The target is a YlbF family regulator from the bacterium Anaerostipes sp. 992a, and the sequence shown may be only one domain of it. The binder is a nanobody, a single antibody domain that reaches its target mainly through three loops, CDR1, CDR2 and CDR3. Nothing described here was made or tested in a laboratory: the structures are models, and every effect on binding is a prediction. Residues are numbered sequentially along each chain, not by an antibody scheme.

Target sequence: MTHRLIDSIKQSDYYRDYQECLKALKKKKDVYERFNQFRRQYYALTKDGQENFSEIEKLQQEYHALLVDTDVVEFMDAEDKVCAVMKDMYDTIAEGLEFDMDFMEG

Starting nanobody: EVQLVESGGGLVQPGGSLRLSCVGSGRIFNLSFKGWYRQAPGQEPEFLARIFNRYLTAYADSVKGRFTISRDLAKSTVYLQMDYLKPEDTAVYYCNAFNFKTGRDAWGQGTQVTVSS

Predicted complex (target, then binder):
Amino acid sequence: MTHRLIDSIKQSDYYRDYQECLKALKKKKDVYERFNQFRRQYYALTKDGQENFSEIEKLQQEYHALLVDTDVVEFMDAEDKVCAVMKDMYDTIAEGLEFDMDFMEG
Amino acid sequence: EVQLVESGGGLVQPGGSLRLSCVGSGRIFNLSFKGWYRQAPGQEPEFLARIFNRYLTAYADSVKGRFTISRDLAKSTVYLQMDYLKPEDTAVYYCNAFNFKTGRDAWGQGTQVTVSS
Repeated sequence: MTHRLIDSIKQSDYYRDYQECLKALKKKKDVYERFNQFRRQYYALTKDGQENFSEIEKLQQEYHALLVDTDVVEFMDAEDKVCAVMKDMYDTIAEGLEFDMDFMEG
Repeated sequence: EVQLVESGGGLVQPGGSLRLSCVGSGRIFNLSFKGWYRQAPGQEPEFLARIFNRYLTAYADSVKGRFTISRDLAKSTVYLQMDYLKPEDTAVYYCNAFNFKTGRDAWGQGTQVTVSS
């Protein structure tokens, strides 16, 4: 059952586009490495739920040219689309299993 | 040509919350800086927030910690979550999309937000 779901996602246009965007990004080796540096720093600033507005603003300013790079943007948009499909599947499964989600109302 | 439709405005009590939505049409909406502005009667328009992608957001100091901008690529929608609303937040709220490659702006029609007891 799990393999059939994975195969369905891998056959989707969303996943194919994600893989193509990833390949294009990886061809720009310095851009890809700098993007990974950014994501590690961003994760460190956001992982505990703290806002850290000043530090995030500094990071965004430092990496602004990277964050608007066409290959980076296309990769992030493709990744977001795959993640949205996965979230929709998760939500559909959770609804079908009738889990208590009342805590999300507050 | 990008067309924008705002929704979600209304009357709310001080301390309350509202979520504004802006649905964009056209292929370039997702490649634009999406933003929110507001204008109260007799005042200049005020920038509130903008988003390009999940990592590139900006907020006016007046709304940091209270307002959150976000987007949904699949729905071509940008949101403004407004918490801890104050009477001074009363204004018409406008959605904007700016294509930095062409220099073109698109604006929504505006949605009224009124914060009053």

The site lies on the target's helices. Greasy and aromatic residues (Phe35, Phe38, Tyr42, Leu67, Val68, Val73, Met76) sit beside acidic ones (Glu57, Glu74, Asp77, Glu79, Asp80), with the basic Arg39 and Lys81 nearby. In the starting model, CDR2 did most of the work. The binder's Tyr55 lay among Phe35, Phe38, Arg39, Tyr42, Leu67 and Met76, and its backbone hydrogen-bonded to Gln60. Binder Phe52 covered Val68 and Val73, Leu56 met His64 and Leu67, and the Asn53 side chain hydrogen-bonded to the backbone of Leu67. From the framework, Lys64 paired with Glu57, and Arg71 with Asp77 and Asp80.

The first variant carried four CDR2 mutations: Phe52 to Val, Tyr55 to Gln, Leu56 to Ile and Tyr59 to Arg. It was predicted to diminish binding severely, and the starting design remained the current lead. The model could no longer place the binder with confidence, so no new contacts can be read. One plausible reason is that Gln55, polar and without a ring, could not replace Tyr55 among the target's aromatic residues.

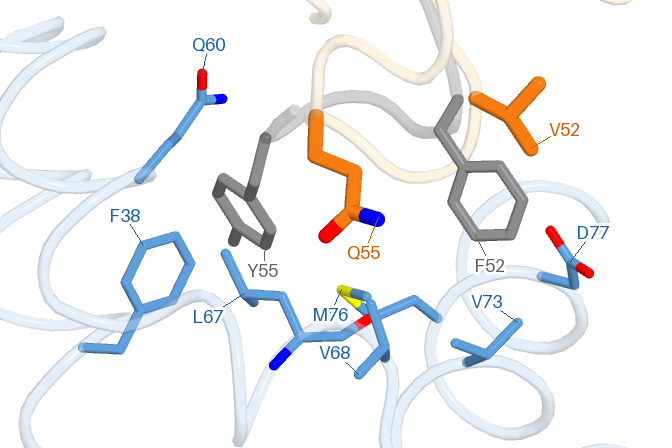
Tyr55 to Gln and Phe52 to Val, with target residues Phe38, Gln60, Leu67, Val68, Val73, Met76 and Asp77; the old side chains are gray, the new ones orange and the target's blue. Dashes in these pictures mark polar contacts in a single prediction; some don't hold up in repeat predictions, and the text doesn't count them.

The next variant combined Phe52 to Val and Ala58 to Glu in CDR2 with Phe100 to Ile and Lys101 to Arg in CDR3. Together they were predicted to boost binding, and all four were carried forward. The binder shifted on the surface. Val52 touched Val68 and Val73 only lightly, and Arg71 lost its salt bridge with Asp77. In exchange, Glu58 hydrogen-bonded to His64, Ile100 packed against Thr70, Val73 and Glu74, and Arg101 paired with Asp17 and Glu74. The new CDR3 contacts probably outweighed the losses, though no single mutation can be credited.

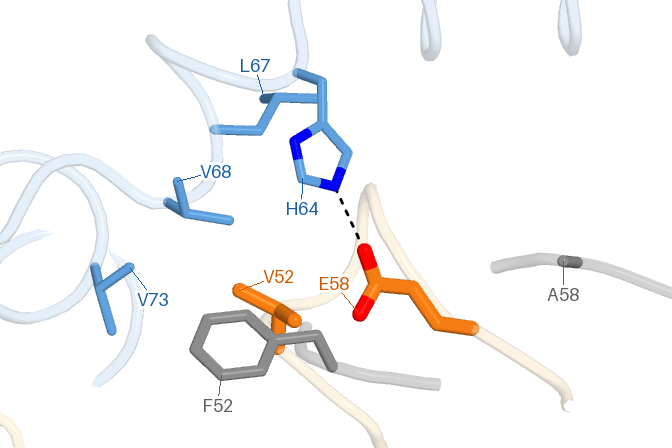
Phe52 to Val and Ala58 to Glu, with target residues His64, Leu67, Val68 and Val73.

Leu31 to Glu in CDR1, Arg54 to Glu in CDR2, and Ile100 to Leu and Arg101 to Tyr in CDR3 came next. This variant was predicted to weaken binding drastically, with no dependable placement, so the current lead stood. In that lead, Arg54 bridged to the target's Glu79 and Asp80 and rested on Met76. Glu54 would bring negative charge towards those same acids, a likely source of repulsion.

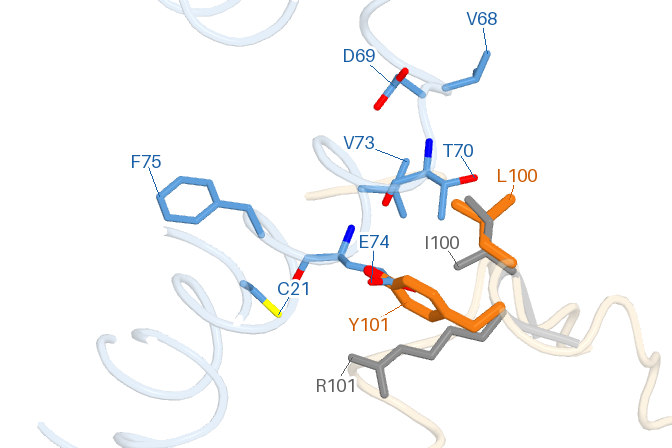
Ile100 to Leu and Arg101 to Tyr, laid onto the earlier design's pose, with target residues Val68, Thr70, Val73 and Glu74 among those drawn.

Another variant joined Leu31 to Val, Arg54 to Tyr, Tyr55 to Thr and Arg101 to Met. Binding was again predicted to diminish greatly; the lead was unchanged and the variant's pose uncertain. Two arginines that had paired with target acids were replaced by uncharged residues, while small Thr55 took the place of a broad aromatic ring. Loss of charge pairing may explain part of the drop, but the four effects cannot be separated.

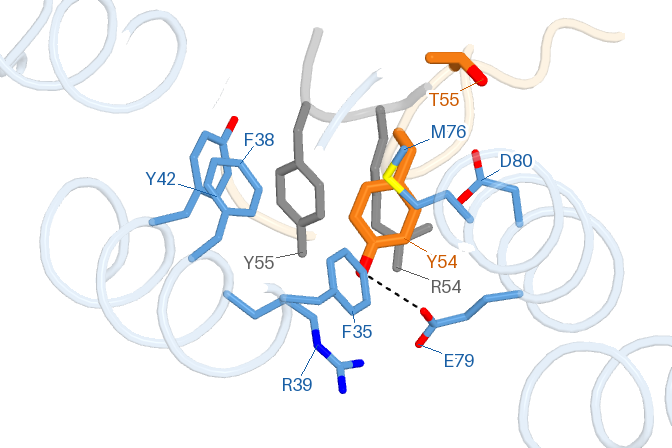
Arg54 to Tyr and Tyr55 to Thr, with target residues Phe35, Phe38, Arg39, Tyr42, Met76, Glu79 and Asp80.

Ser32 to Gly and Phe33 to Pro in CDR1 were then tried with Arg54 to Gln and Ile100 to Tyr. The prediction was a large loss of binding, and none of the four was kept. Before the change, Phe33 had packed against Val73, and Ile100 against Thr70, Val73 and Glu74; afterwards the binder could not be positioned reliably. Gln54 is polar but uncharged, so it could not have kept the salt bridges to Glu79 and Asp80, which may have contributed.

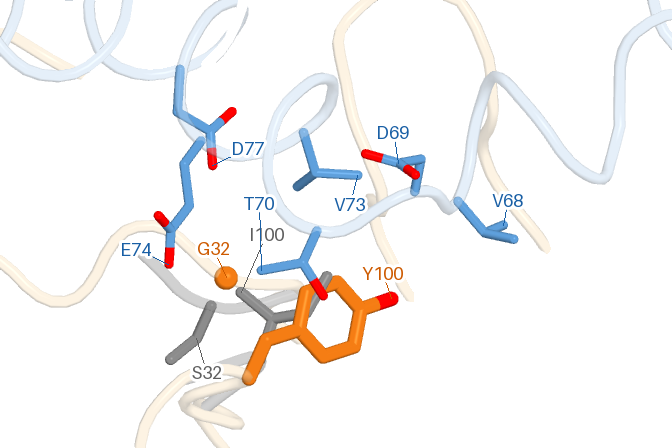
Ile100 to Tyr and Ser32 to Gly, with target residues Val68, Asp69, Thr70, Val73, Glu74 and Asp77.

A single mutation in CDR1 followed, Phe29 to Leu. It was predicted to boost binding and became part of the current lead. Phe29 had made no steady contact, whereas Leu29 packed against the target's Lys81. Arg101 stopped packing against Glu74, a smaller price than the gain. Leucine's compact, flexible side chain may simply have fitted better beside the carbon chain of that lysine.

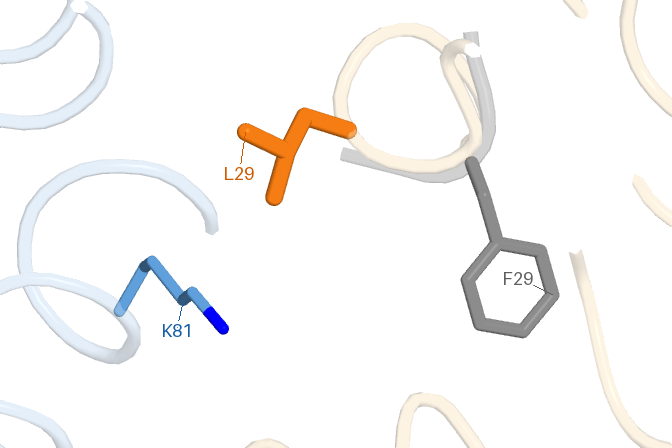
Phe29 to Leu, with the old binder laid onto the new pose and target residue Lys81.

The following variant held Leu29 to Arg, Leu56 to Arg, Glu58 to Gly and Ile100 to Val. Binding was predicted to fall steeply, with no trustworthy pose, and the lead stayed put. Leu56 had been lying against the target's Leu67, and Glu58 had been hydrogen-bonded to His64. Glycine has no side chain with which to keep that bond, and this may be one part of the loss.

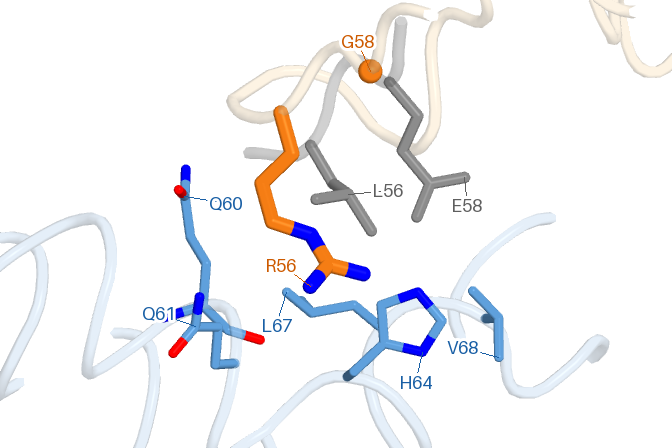
Leu56 to Arg and Glu58 to Gly, laid onto the earlier design's pose, with target residues Gln60, Gln61, His64, Leu67 and Val68.

Ser32 to Pro was tested alone and was predicted to diminish binding, by a clear but not drastic margin, so Ser32 was retained. Ser32 had hydrogen-bonded to Asp77. Pro32 packed against Val73 instead, while Ile100 lost its own contact with Val73 and Arg101 its salt bridge with Asp17. Proline's side chain cannot hydrogen-bond, so a greasy contact was probably bought at the cost of polar ones.

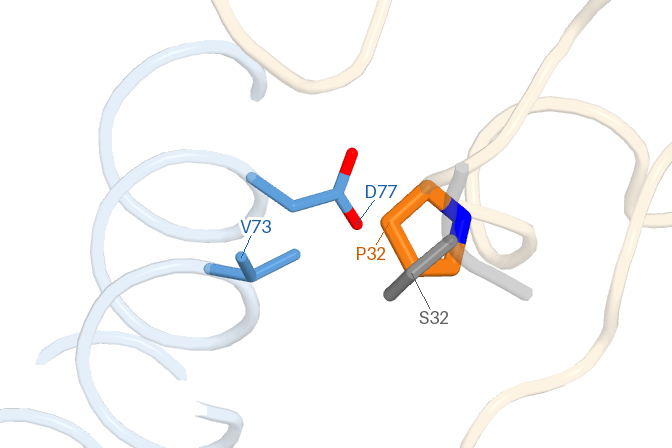
Ser32 to Pro, with target residues Val73 and Asp77.

Leu29 to Asn, Ser32 to Arg, Phe33 to Arg and Val52 to Leu formed the next variant. It was predicted to bind far less well, and the lead was kept, although this time the pose could be read. Arg32 gained salt bridges with Glu74 and Asp77 but sat close to the like-charged Lys81. Arg33 lost the contact Phe33 had made with Val73, and the shifted binder gave up the bond between Glu58 and His64. The new charge pairs apparently did not repay the lost packing.

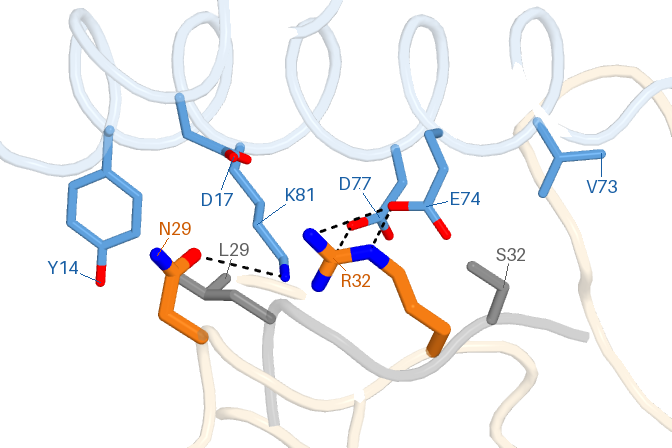
Ser32 to Arg and Leu29 to Asn, with target residues Tyr14, Asp17, Val73, Glu74, Asp77 and Lys81.

Ser32 to Pro then returned, accompanied by Leu31 to Met, Phe33 to Ile and, in CDR2, Asn53 to Ser. This combination was predicted to boost binding, and all four mutations entered the lead. Pro32 packed against Val73 and Asp77, Ile33 kept the contact with Val73, and Ser53 stayed on Met76 without Asn53's hydrogen bond to the Leu67 backbone. Arg101 gained a salt bridge with Asp71, though Leu29 lost Lys81. Since Pro32 alone had been unfavorable, its partners must have changed its effect; the contacts do not show which one mattered.

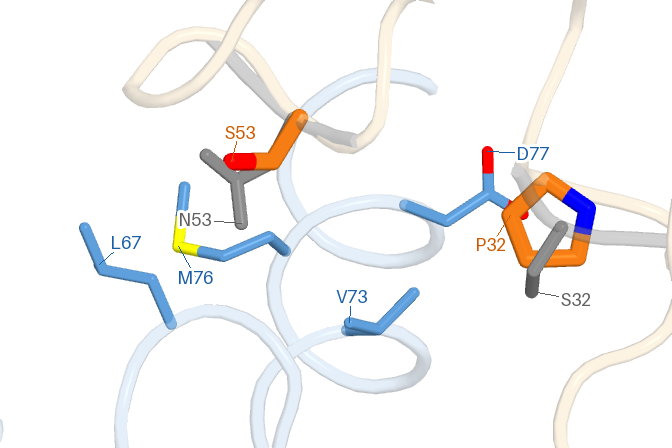
Ser32 to Pro and Asn53 to Ser, with target residues Leu67, Val73, Met76 and Asp77.

Arg104 to Glu, in CDR3, reversed a charge. Predicted binding was essentially unchanged, and the lead kept Arg104. Neither side chain made a steady contact with the target, which probably explains the indifference.

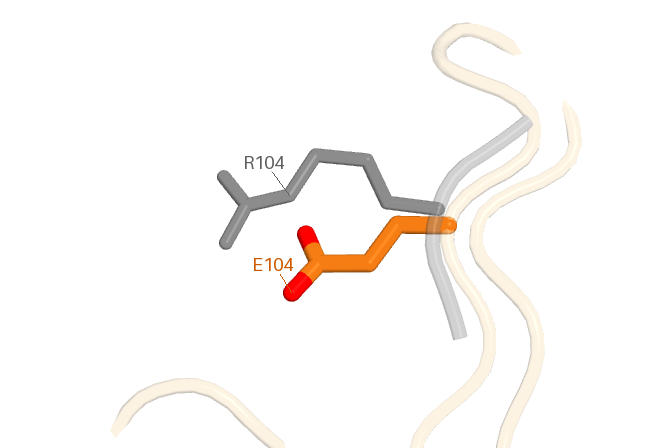
Arg104 to Glu, with no target residue close enough to be drawn.

Asn99 to Ser, also in CDR3, was predicted to leave binding about the same and was not adopted. Residue 99 touched nothing on the target before or after. Elsewhere Tyr55 gained a hydrogen bond to Arg39 while Ile100 lost Val73, shifts that may have offset each other.

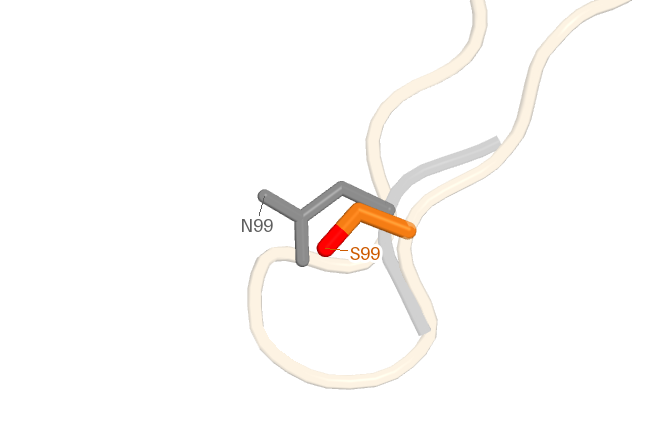
Asn99 to Ser, with no target residue close enough to be drawn.

Pro32 to Tyr, Tyr55 to Met, Glu58 to Leu and Arg101 to Lys were combined next. Binding was predicted to collapse along with the confident pose, and the lead was untouched. Met55 is greasy but has no ring, so it may have been a poor substitute among Phe35, Phe38 and Tyr42. Leu58, too, could not have preserved the hydrogen bond to His64.

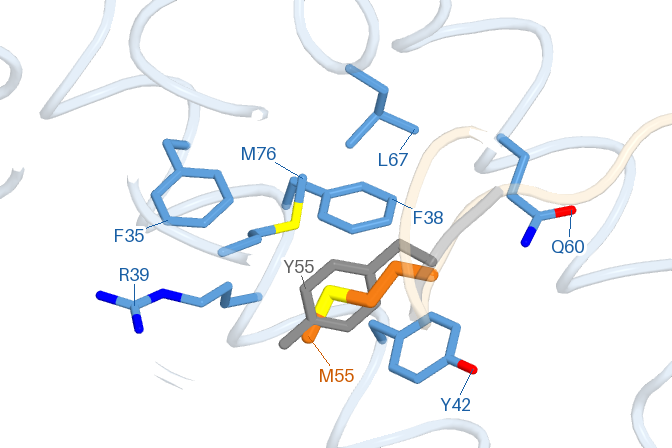
Tyr55 to Met, with target residues Phe35, Phe38, Arg39, Tyr42, Gln60, Leu67 and Met76.

Phe98 to Tyr, in CDR3, added one hydroxyl group. No real change in binding was predicted, and Phe98 stayed. The residue itself met no part of the target in either form. Tyr55 gained a hydrogen bond to Arg39, yet the contacts do not explain why this brought no benefit.

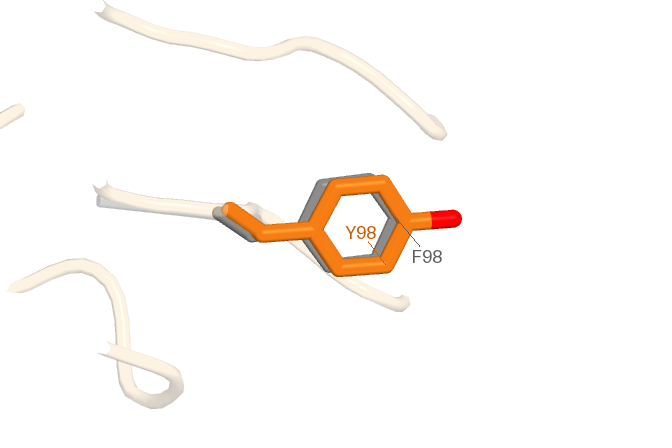
Phe98 to Tyr, with no target residue close enough to be drawn.

Asn30 to Lys, in CDR1, placed a positive charge near the target's Asp17. Binding was predicted to stay level, so the lead kept Asn30. Asn30 had only grazed Lys81, whereas Lys30 formed a salt bridge with Asp17. The cost of pulling both charges away from water may have cancelled the gain.

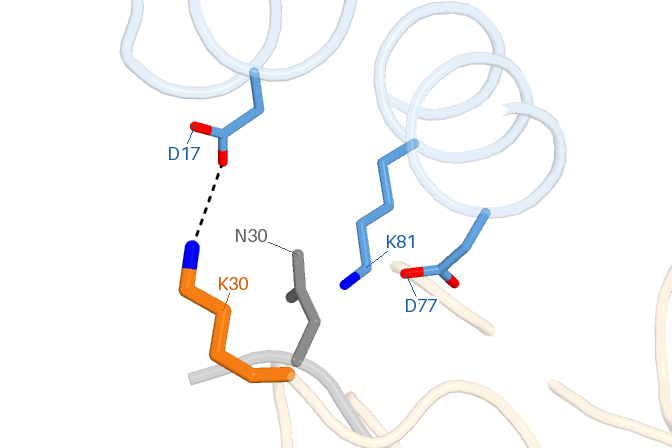
Asn30 to Lys, with target residues Asp17, Asp77 and Lys81.

The last variant made four modest substitutions: Ser53 to Ala, Arg54 to Lys, Leu56 to Ile and Ile100 to Val. It was nevertheless predicted to diminish binding heavily, with no reliable pose, and the lead remained. Lys54 kept the positive charge facing Glu79 and Asp80, and the other changes were small. Val100 is shorter than Ile100 and may have covered Thr70 and Val73 less well, but the contacts do not account for so large a fall.

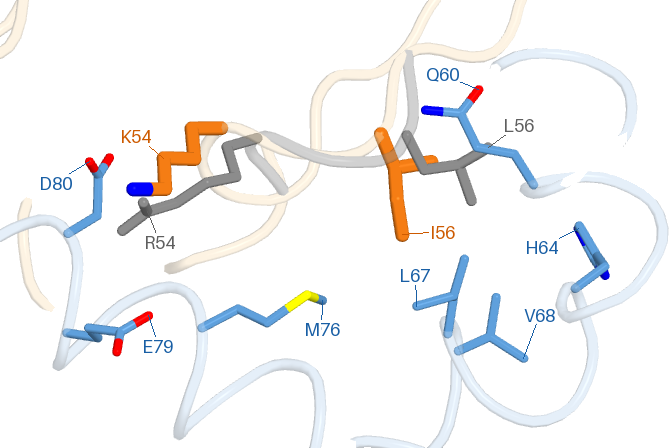
Leu56 to Ile and Arg54 to Lys, with target residues Gln60, His64, Leu67, Val68, Met76, Glu79 and Asp80.

The best design was therefore the lead that took in Met31, Pro32, Ile33 and Ser53, on top of Leu29, Val52, Glu58, Ile100 and Arg101. It was predicted to bind far better than the starting nanobody.

Final nanobody: EVQLVESGGGLVQPGGSLRLSCVGSGRILNMPIKGWYRQAPGQEPEFLARIVSRYLTEYADSVKGRFTISRDLAKSTVYLQMDYLKPEDTAVYYCNAFNIRTGRDAWGQGTQVTVSS

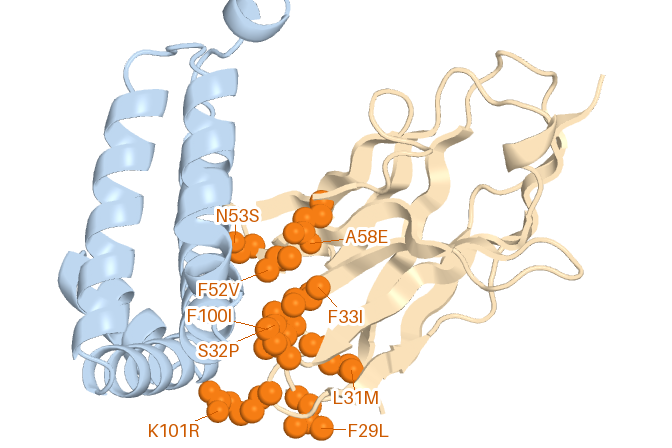
The whole final complex, with the target pale blue, the binder pale orange and the side chains that differ from the start shown as orange spheres.

What this target appears to want is a greasy core ringed by well-placed charge. At binder position 55 the predictions favor a large aromatic residue: Tyr55 filled the pocket lined by Phe35, Phe38 and Tyr42, and variants with Gln, Thr or Met there all fared badly. Leu56, against His64 and Leu67, and Ile100, against Thr70 and Val73, look like the safest greasy choices, since even close relatives appeared only in failing variants. Arg54 and Arg101 suit the acidic rim, Glu79 and Asp80 for the first, Asp71 and Glu74 for the second. Glu58 suits His64. All these replacements were tested in groups, so the blame at any one position stays uncertain.

In CDR1, Leu29 has the clearest support, because it was tested alone. A small greasy residue at 33 can serve Val73, while Pro32 was favorable only with its companions. Positions 30, 98, 99 and 104 tolerated single changes and offer little leverage. The predictions advise against placing negative charge opposite the acidic rim, giving up the ring at 55, or trading greasy contacts with Val73 for extra salt bridges.